Q: The target is a TIGR01841 family phasin from Alphaproteobacteria.

Target sequence: MNQTIETMTSASNEAIKEGFEKTLSAVNDASGFHKENMDAVIESATVAGKGIEAVNANAVAYAKSAMEEGVAVAKAVSSAKSVQEIFEIQSDYAKSSMDAYLAELNKTSELFSDLMKSSVKPLNDRVSAAVELAQSQR

Starting minibinder: SPREEREERVMREIKIIIGIIIKTGDEYEEKFKKAEDEGDGLKAVSIAAKYLGIPAALQSRIVELLQSL

Co-folded model of the target and the binder:
């Protein structure tokens, strides 16, 4: 009689302890998941800031190169000895500046694409983790 | 010859216009460098944009002079 009561009491205590440990594990998992989500938001903002800096630095470099080329062409025209020479200098400048502008548009588009992909990726990874978590708890 | 005299006048007018572009360019390059040194990239780009726009009318005049030949 007494040994049976002690056995049932011990089994009940083990069941309570096991239930408590499962609850703590679930709370701990939810806290870690929340922290990872917040870390992903911070990562996304950090990557976006660096991407904006890269776009800005590229624009400054293009602007500097465009100004230097414009001045260099003006100096070449100043030294020209014939109208034919001026035609050639201006024609070359028009082609070179168009090529540089198109390359700049392509580079800027690439930088924006990289910015979007990189800043969204940490957030997408957390959406995937949430889907996986929801599926595992079913 | 009359054609050569016309070409010489056009060349002189173009070189006057080019002198203005060069002087303006020197001034804007100094402003650009100051903005760049201050870390103000938007101001630097704005300065460059203003320069590249200012000689546009002058370059259009150069094209007109060349086409008049």
């Amino acid at each position: 009689m007494n040994q049976t009561i002690e056995t049932m009491t011990s089994a009940s205590n083990e069941a309570i302890k096991e239930g408590f440990e499962k609850t703590l594990s679930a709370v701990n998992d939810a806290s870690g998941f929340h922290k990872e989500n917040m870390d992903a938001v911070i990562e996304s903002a950090t990557v976006a800031g660096k991407g904006i800096e890269a776009v800005n630095a590229n624009a400054v470099a293009y602007a500097k190169s465009a100004m230097e080329e414009g001045v260099a062409v003006a100096k070449a025209v100043s030294s020209a000895k014939s109208v034919q020479e001026i035609f050639e200098i201006q024609s070359d400048y028009a082609k070179s500046s168009m090529d540089a502008y198109l390359a700049e548009l392509n580079k800027t588009s690439e930088l924006f694409s990289d910015l979007m992909k990189s800043s969204v990726k940490p957030l997408n990874d957390r959406v995937s983790a949430a889907v996986e978590l929801a599926q595992s708890q079913r | 010859s009359p054609r050569e005299e016309r070409e010489e006048r056009v060349m002189r007018e173009i070189k006057i216009i080019i002198g203005i572009i060069i002087k303006t360019g020197d001034e804007y390059e100094e402003k650009f460098k100051k903005a760049e040194d201050e870390g103000d990239g938007l101001k630097a780009v704005s300065i460059a944009a203003k320069y590249l726009g200012i000689p546009a009318a002058l370059q259009s005049r150069i094209v007109e002079l060349l086409q008049s030949l």

A: All structures and outcomes here are computed, with no binder made or measured.

Q: What do the binder edits p.Met11Ala, p.Glu29Asp and p.Val45Gly do together?

A: Predicted affinity falls, so the parent sequence, the best so far, stays. In its first helix, Met11 meets target Lys81, Ser82, Val83 and Ile86, and Glu29 meets target Met67; in its second, Val45 meets target Ala59 and Val60. Shortening these side chains may cost packing, but no reliable complex emerges, and no single edit can be blamed.

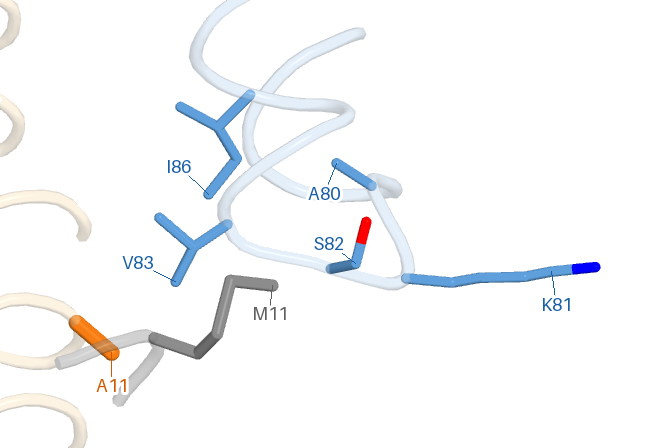
The p.Met11Ala site near target Val83 and Ile86, with the old side chain gray, the new orange and target residues blue. Only one of the repeated predictions is pictured each time, with dashes for its possible hydrogen bonds; a bond that most other predictions lack is treated as absent in the text.

Q: What about p.Ile22Val?

A: Predicted affinity is essentially unchanged. The smaller valine still reaches target Ala74 and Lys75 from the first helix. Binder Asp26 gains a salt bridge to that lysine without evident benefit, and the parent sequence stays.

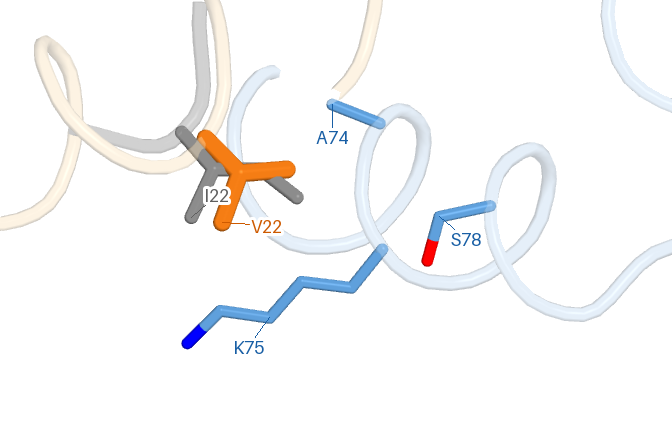
The p.Ile22Val site beside target Ala74 and Lys75.

Q: And p.Phe32Gln, p.Val45Ser and p.Pro55Phe?

A: Predicted affinity rises sharply, and this design becomes the parent sequence. Binder Pro55 has no stable contact, whereas Phe55 lies against target Met67 and Gly70. Glycine plausibly leaves room for the ring, and removing proline may steady the second helix. Binder Ser45 trades nonpolar packing for a hydrogen bond to target Asn56. Gln32 only grazes the target, where Phe32 covers its Ala63, Lys64 and Met67. This design alone cannot apportion the credit.

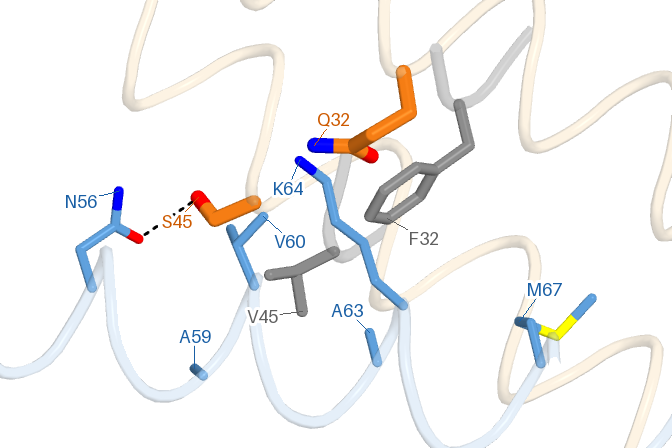
The p.Phe32Gln and p.Val45Ser sites with target Asn56, Val60, Lys64 and Met67.

Q: How do p.Ser45Thr, p.Phe55Val and p.Leu69Asp fare?

A: The calculation strongly disfavors them, and they are dropped. With no dependable bound structure, the cause is uncertain. Valine may cover target Met67 and Gly70 poorly, threonine may disturb the bond to target Asn56, and aspartate puts charge where the binder's terminal leucine meets nonpolar target Val83.

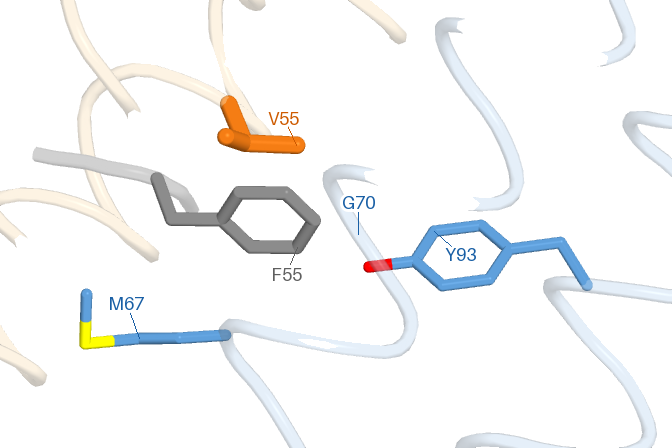
The p.Phe55Val site with target Met67, Gly70 and Tyr93.

Q: What does p.Ile18Thr do?

A: Predicted affinity is higher, and the edit joins the parent sequence. Both side chains sit against target Ala74 and Val77 from the first helix. Binder Ile22 regains target Ala74, while binder Gln59 loses its hydrogen bond to target Gln90. A smaller residue may let the helices settle together, though the contacts do not clearly explain the gain.

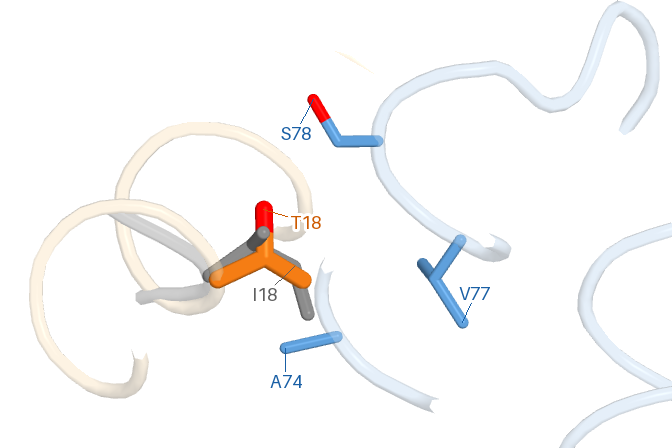
The p.Ile18Thr site facing target Ala74, Val77 and Ser78.

Q: What happens with p.Phe55Ser?

A: Predicted affinity is lower, so Phe55 stays. Serine loses the ring's contacts with target Met67, Gly70 and Val71, and binder Tyr28 leaves target Lys64 and Met67. Other binder residues pick up target Met67, apparently without compensating. This isolated edit suggests that the ring's packing matters, beyond simply replacing proline.

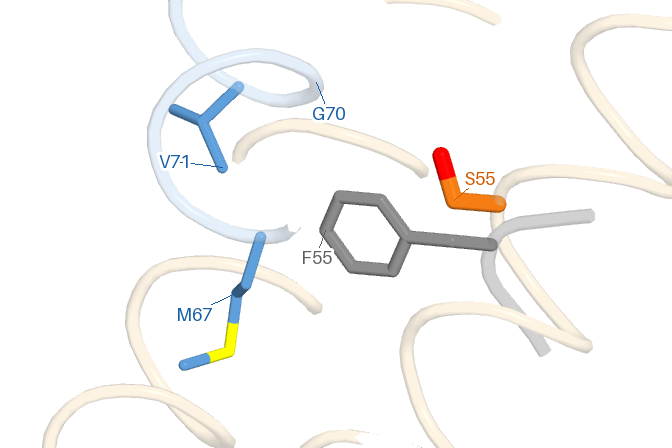
The p.Phe55Ser site opposite target Met67, Gly70 and Val71.

Q: And p.Met11Glu, p.Thr18Ala and p.Gly53Pro together?

A: Predicted affinity holds about level, and none is kept. Of methionine's partners, binder Glu11 retains only target Ser82, while binder Ala18 still meets target Ala74 and Val77. Position 53, in the second helix, makes no lasting target contact as either glycine or proline.

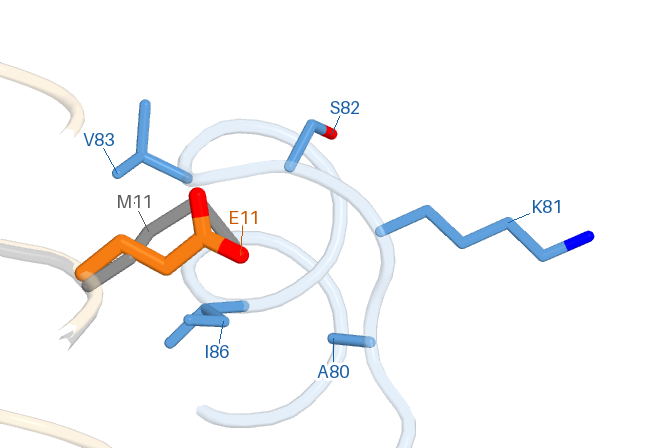
The p.Met11Glu site near target Lys81, Ser82 and Val83.

Q: How does p.Met11Arg compare?

A: The calculation has no clear preference, so Met11 remains. Arginine keeps much of the packing and hydrogen-bonds to the backbone of target Ala80, but binder Lys15 loses its bonds to the target backbone at Ser78 and Ala80. These changes may cancel.

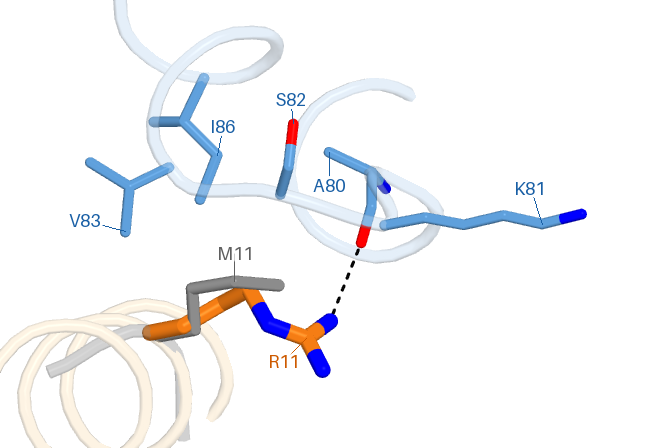
The p.Met11Arg site by target Ala80, Lys81 and Ser82.

Q: What of p.Ile22Leu, p.Gln32Val and p.Leu52Phe?

A: This design is disfavored by the calculation and set aside. Binder Leu22 adds target Val71, binder position 32 remains marginal, and Phe52 in the second helix keeps target Met67 but loses Ala63. Binder Glu36 loses its salt bridge to target Lys64, and binder Glu29 approaches the like-charged target Glu68. Poorer charge pairing may contribute, though no edit is isolated.

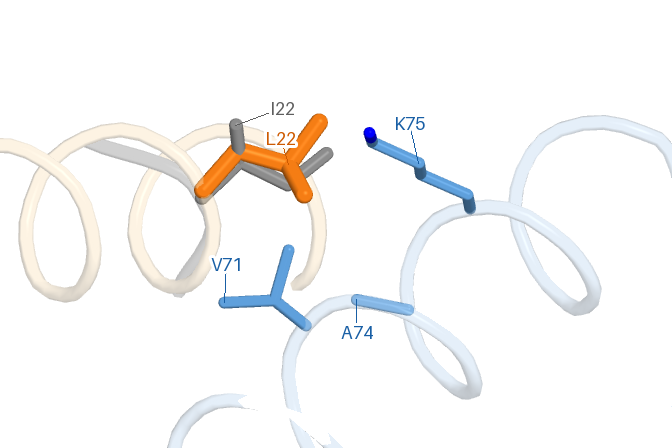
The p.Ile22Leu site with target Val71, Ala74 and Lys75.

Q: What follows from p.Tyr28Trp?

A: Predicted affinity barely moves, and tyrosine stays. The larger ring on the first helix keeps target Lys64 and Met67 and adds Glu68, but binder Phe55 loses target Gly70, possibly offsetting the extra packing.

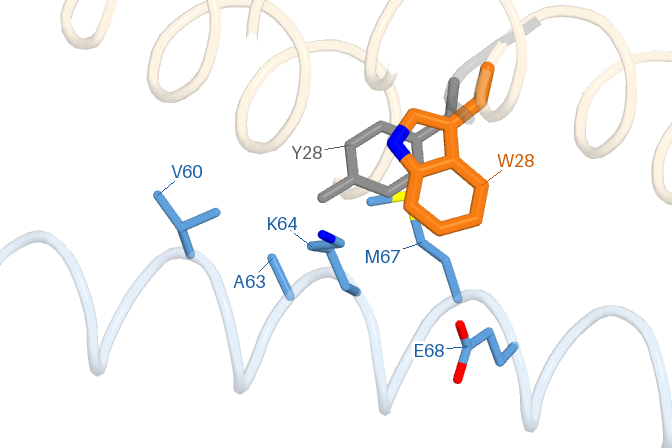
The p.Tyr28Trp site beside target Lys64, Met67 and Glu68.

Q: And p.Leu66Ile?

A: Predicted affinity is similar, leaving the parent sequence intact. Near the end of the second helix, either isomer rests against target Ile86 and Gln90, so the branching seems unimportant.

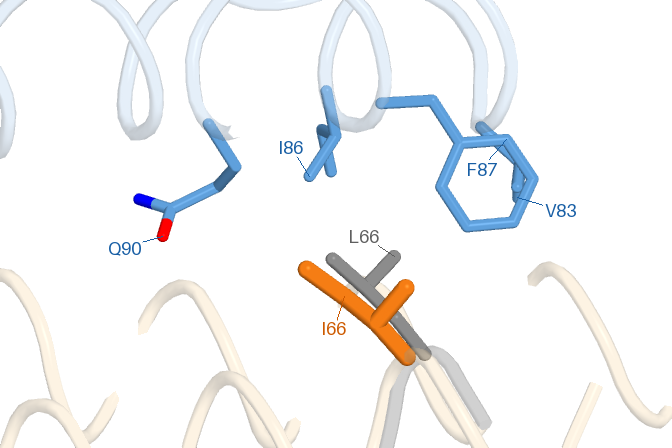
The p.Leu66Ile site near target Ile86 and Gln90.

Q: How does p.Gln59Asn fare?

A: It is neutral in the calculation and is not kept. The shorter amide on the second helix still touches target Tyr93 and adds a hydrogen bond to target Gln90. Such a bond may do little more than replace bonds to water.

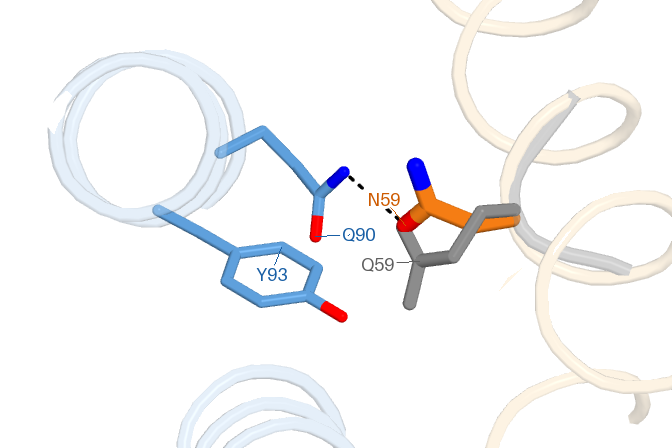
The p.Gln59Asn site with target Gln90 and Tyr93.

Q: What about p.Thr18Trp, p.Ser45Asn and p.Ile62His?

A: Predicted affinity falls steeply, and the parent sequence stands. The binder cannot be placed reliably, so any explanation is tentative. Tryptophan may be too bulky for threonine's place against target Ala74 and Val77, asparagine may upset serine's bond to target Asn56, and histidine may fit against target Gln90 less well than isoleucine.

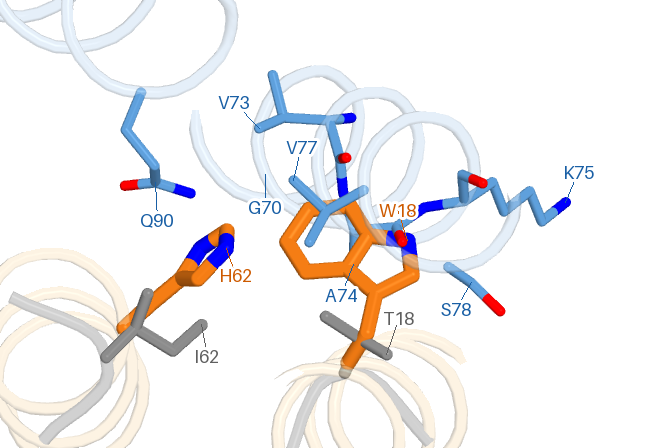
The p.Thr18Trp and p.Ile62His edits laid onto the parent sequence's pose, near target Ala74, Val77 and Gln90.

Q: What does p.Lys33Asp change?

A: Predicted affinity stays much the same, and lysine is retained. Neither residue at this first-helix position engages the target consistently, which probably explains why reversing the charge matters little.

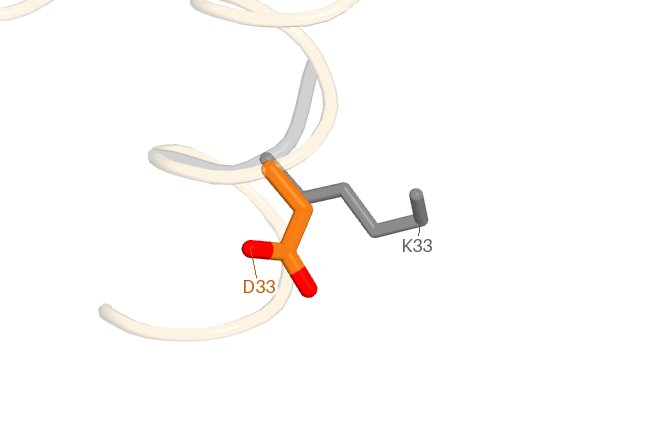
The p.Lys33Asp site, with no target residue near enough to draw.

Q: And p.Leu52Phe, p.Gln59Arg and p.Leu69Phe?

A: The calculation rates this design about even with the parent sequence, which stays. Binder Phe52 keeps target Ala63 and trades Met67 for Tyr62 and Ala66. Binder Arg59 keeps target Tyr93 and adds a hydrogen bond to Ser97, while binder Phe69 still meets target Val83. The larger side chains seem to fit without net benefit.

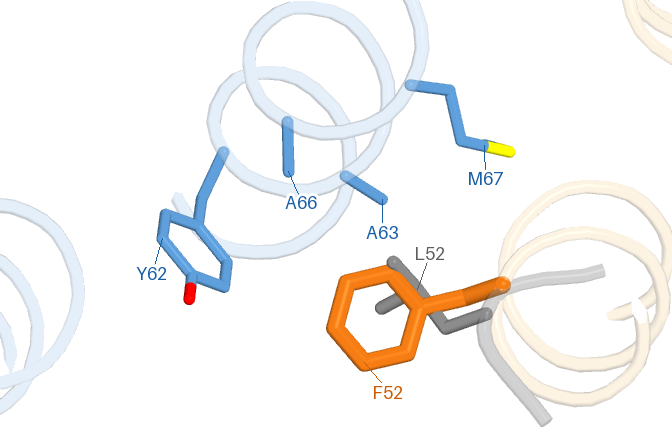
The p.Leu52Phe site among target Tyr62, Ala63, Ala66 and Met67.

Q: How do p.Met11Ala, p.Thr18Ala and p.Gln59Asn compare?

A: There is little change in predicted affinity, and none is carried forward. Binder Ala18 preserves contact with target Ala74 and Val77. Binder Ala11 now only brushes target Val83 and Ile86, as Asn59 does target Gln90 and Tyr93, suggesting that the longer side chains are dispensable here.

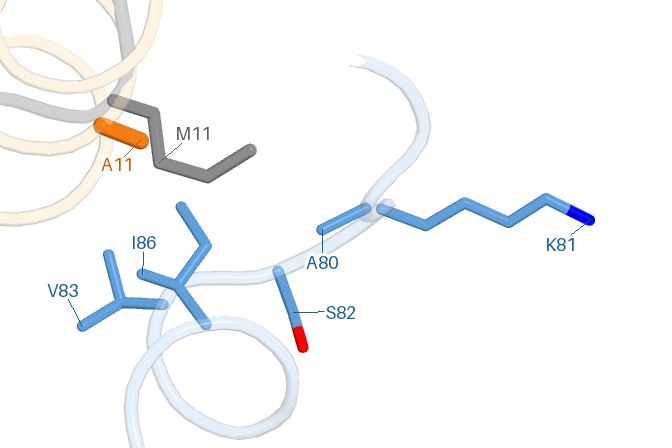
The p.Met11Ala site facing target Val83 and Ile86.

Q: What happens with p.Met11Gln?

A: Predicted affinity is about the same, so methionine stays. Glutamine keeps target Ser82 and Ile86 and bonds to the backbone of target Ala80, while binder Lys15 loses its bonds to the target backbone. As with arginine, this looks like an even trade.

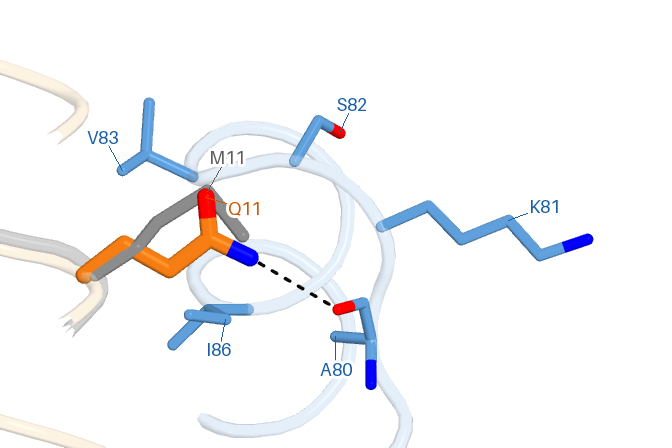
The p.Met11Gln site near target Ala80, Ser82 and Ile86.

Q: Which design comes out best overall?

A: The one carrying p.Ile18Thr, p.Phe32Gln, p.Val45Ser and p.Pro55Phe. Its predicted affinity is far higher than the starting binder's, and its interface is modelled with confidence.

Its sequence: SPREEREERVMREIKIITGIIIKTGDEYEEKQKKAEDEGDGLKASSIAAKYLGIFAALQSRIVELLQSL

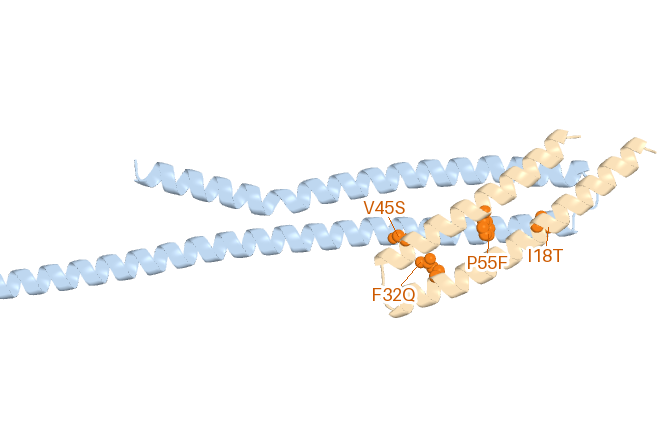
The whole complex, with the target pale blue, the binder pale orange and side chains that differ from the start as orange spheres.

Q: What does this target want from a binder?

A: The predictions most clearly favor a large nonpolar ring at binder position 55, over target Met67, Gly70 and Val71, and a small residue at 18, against target Ala74 and Val77. Binder Tyr28, Tyr51 and Leu52 surround target Met67, while binder Ile14, Leu66 and Leu69 cover the target's Val83 and Ile86 patch. Binder Ser45 and Glu36 supply polar links to target Asn56 and Lys64, though neither is edited alone. Binder positions 11, 33 and 59 tolerate varied side chains, and extra hydrogen bonds at 11 or 59 bring no clear gain.

The predictions argue against shrinking Phe55. Less certainly, since the evidence comes from combined edits, they also disfavor great bulk at 18, negative charge at 69 and losing the salt bridge to target Lys64.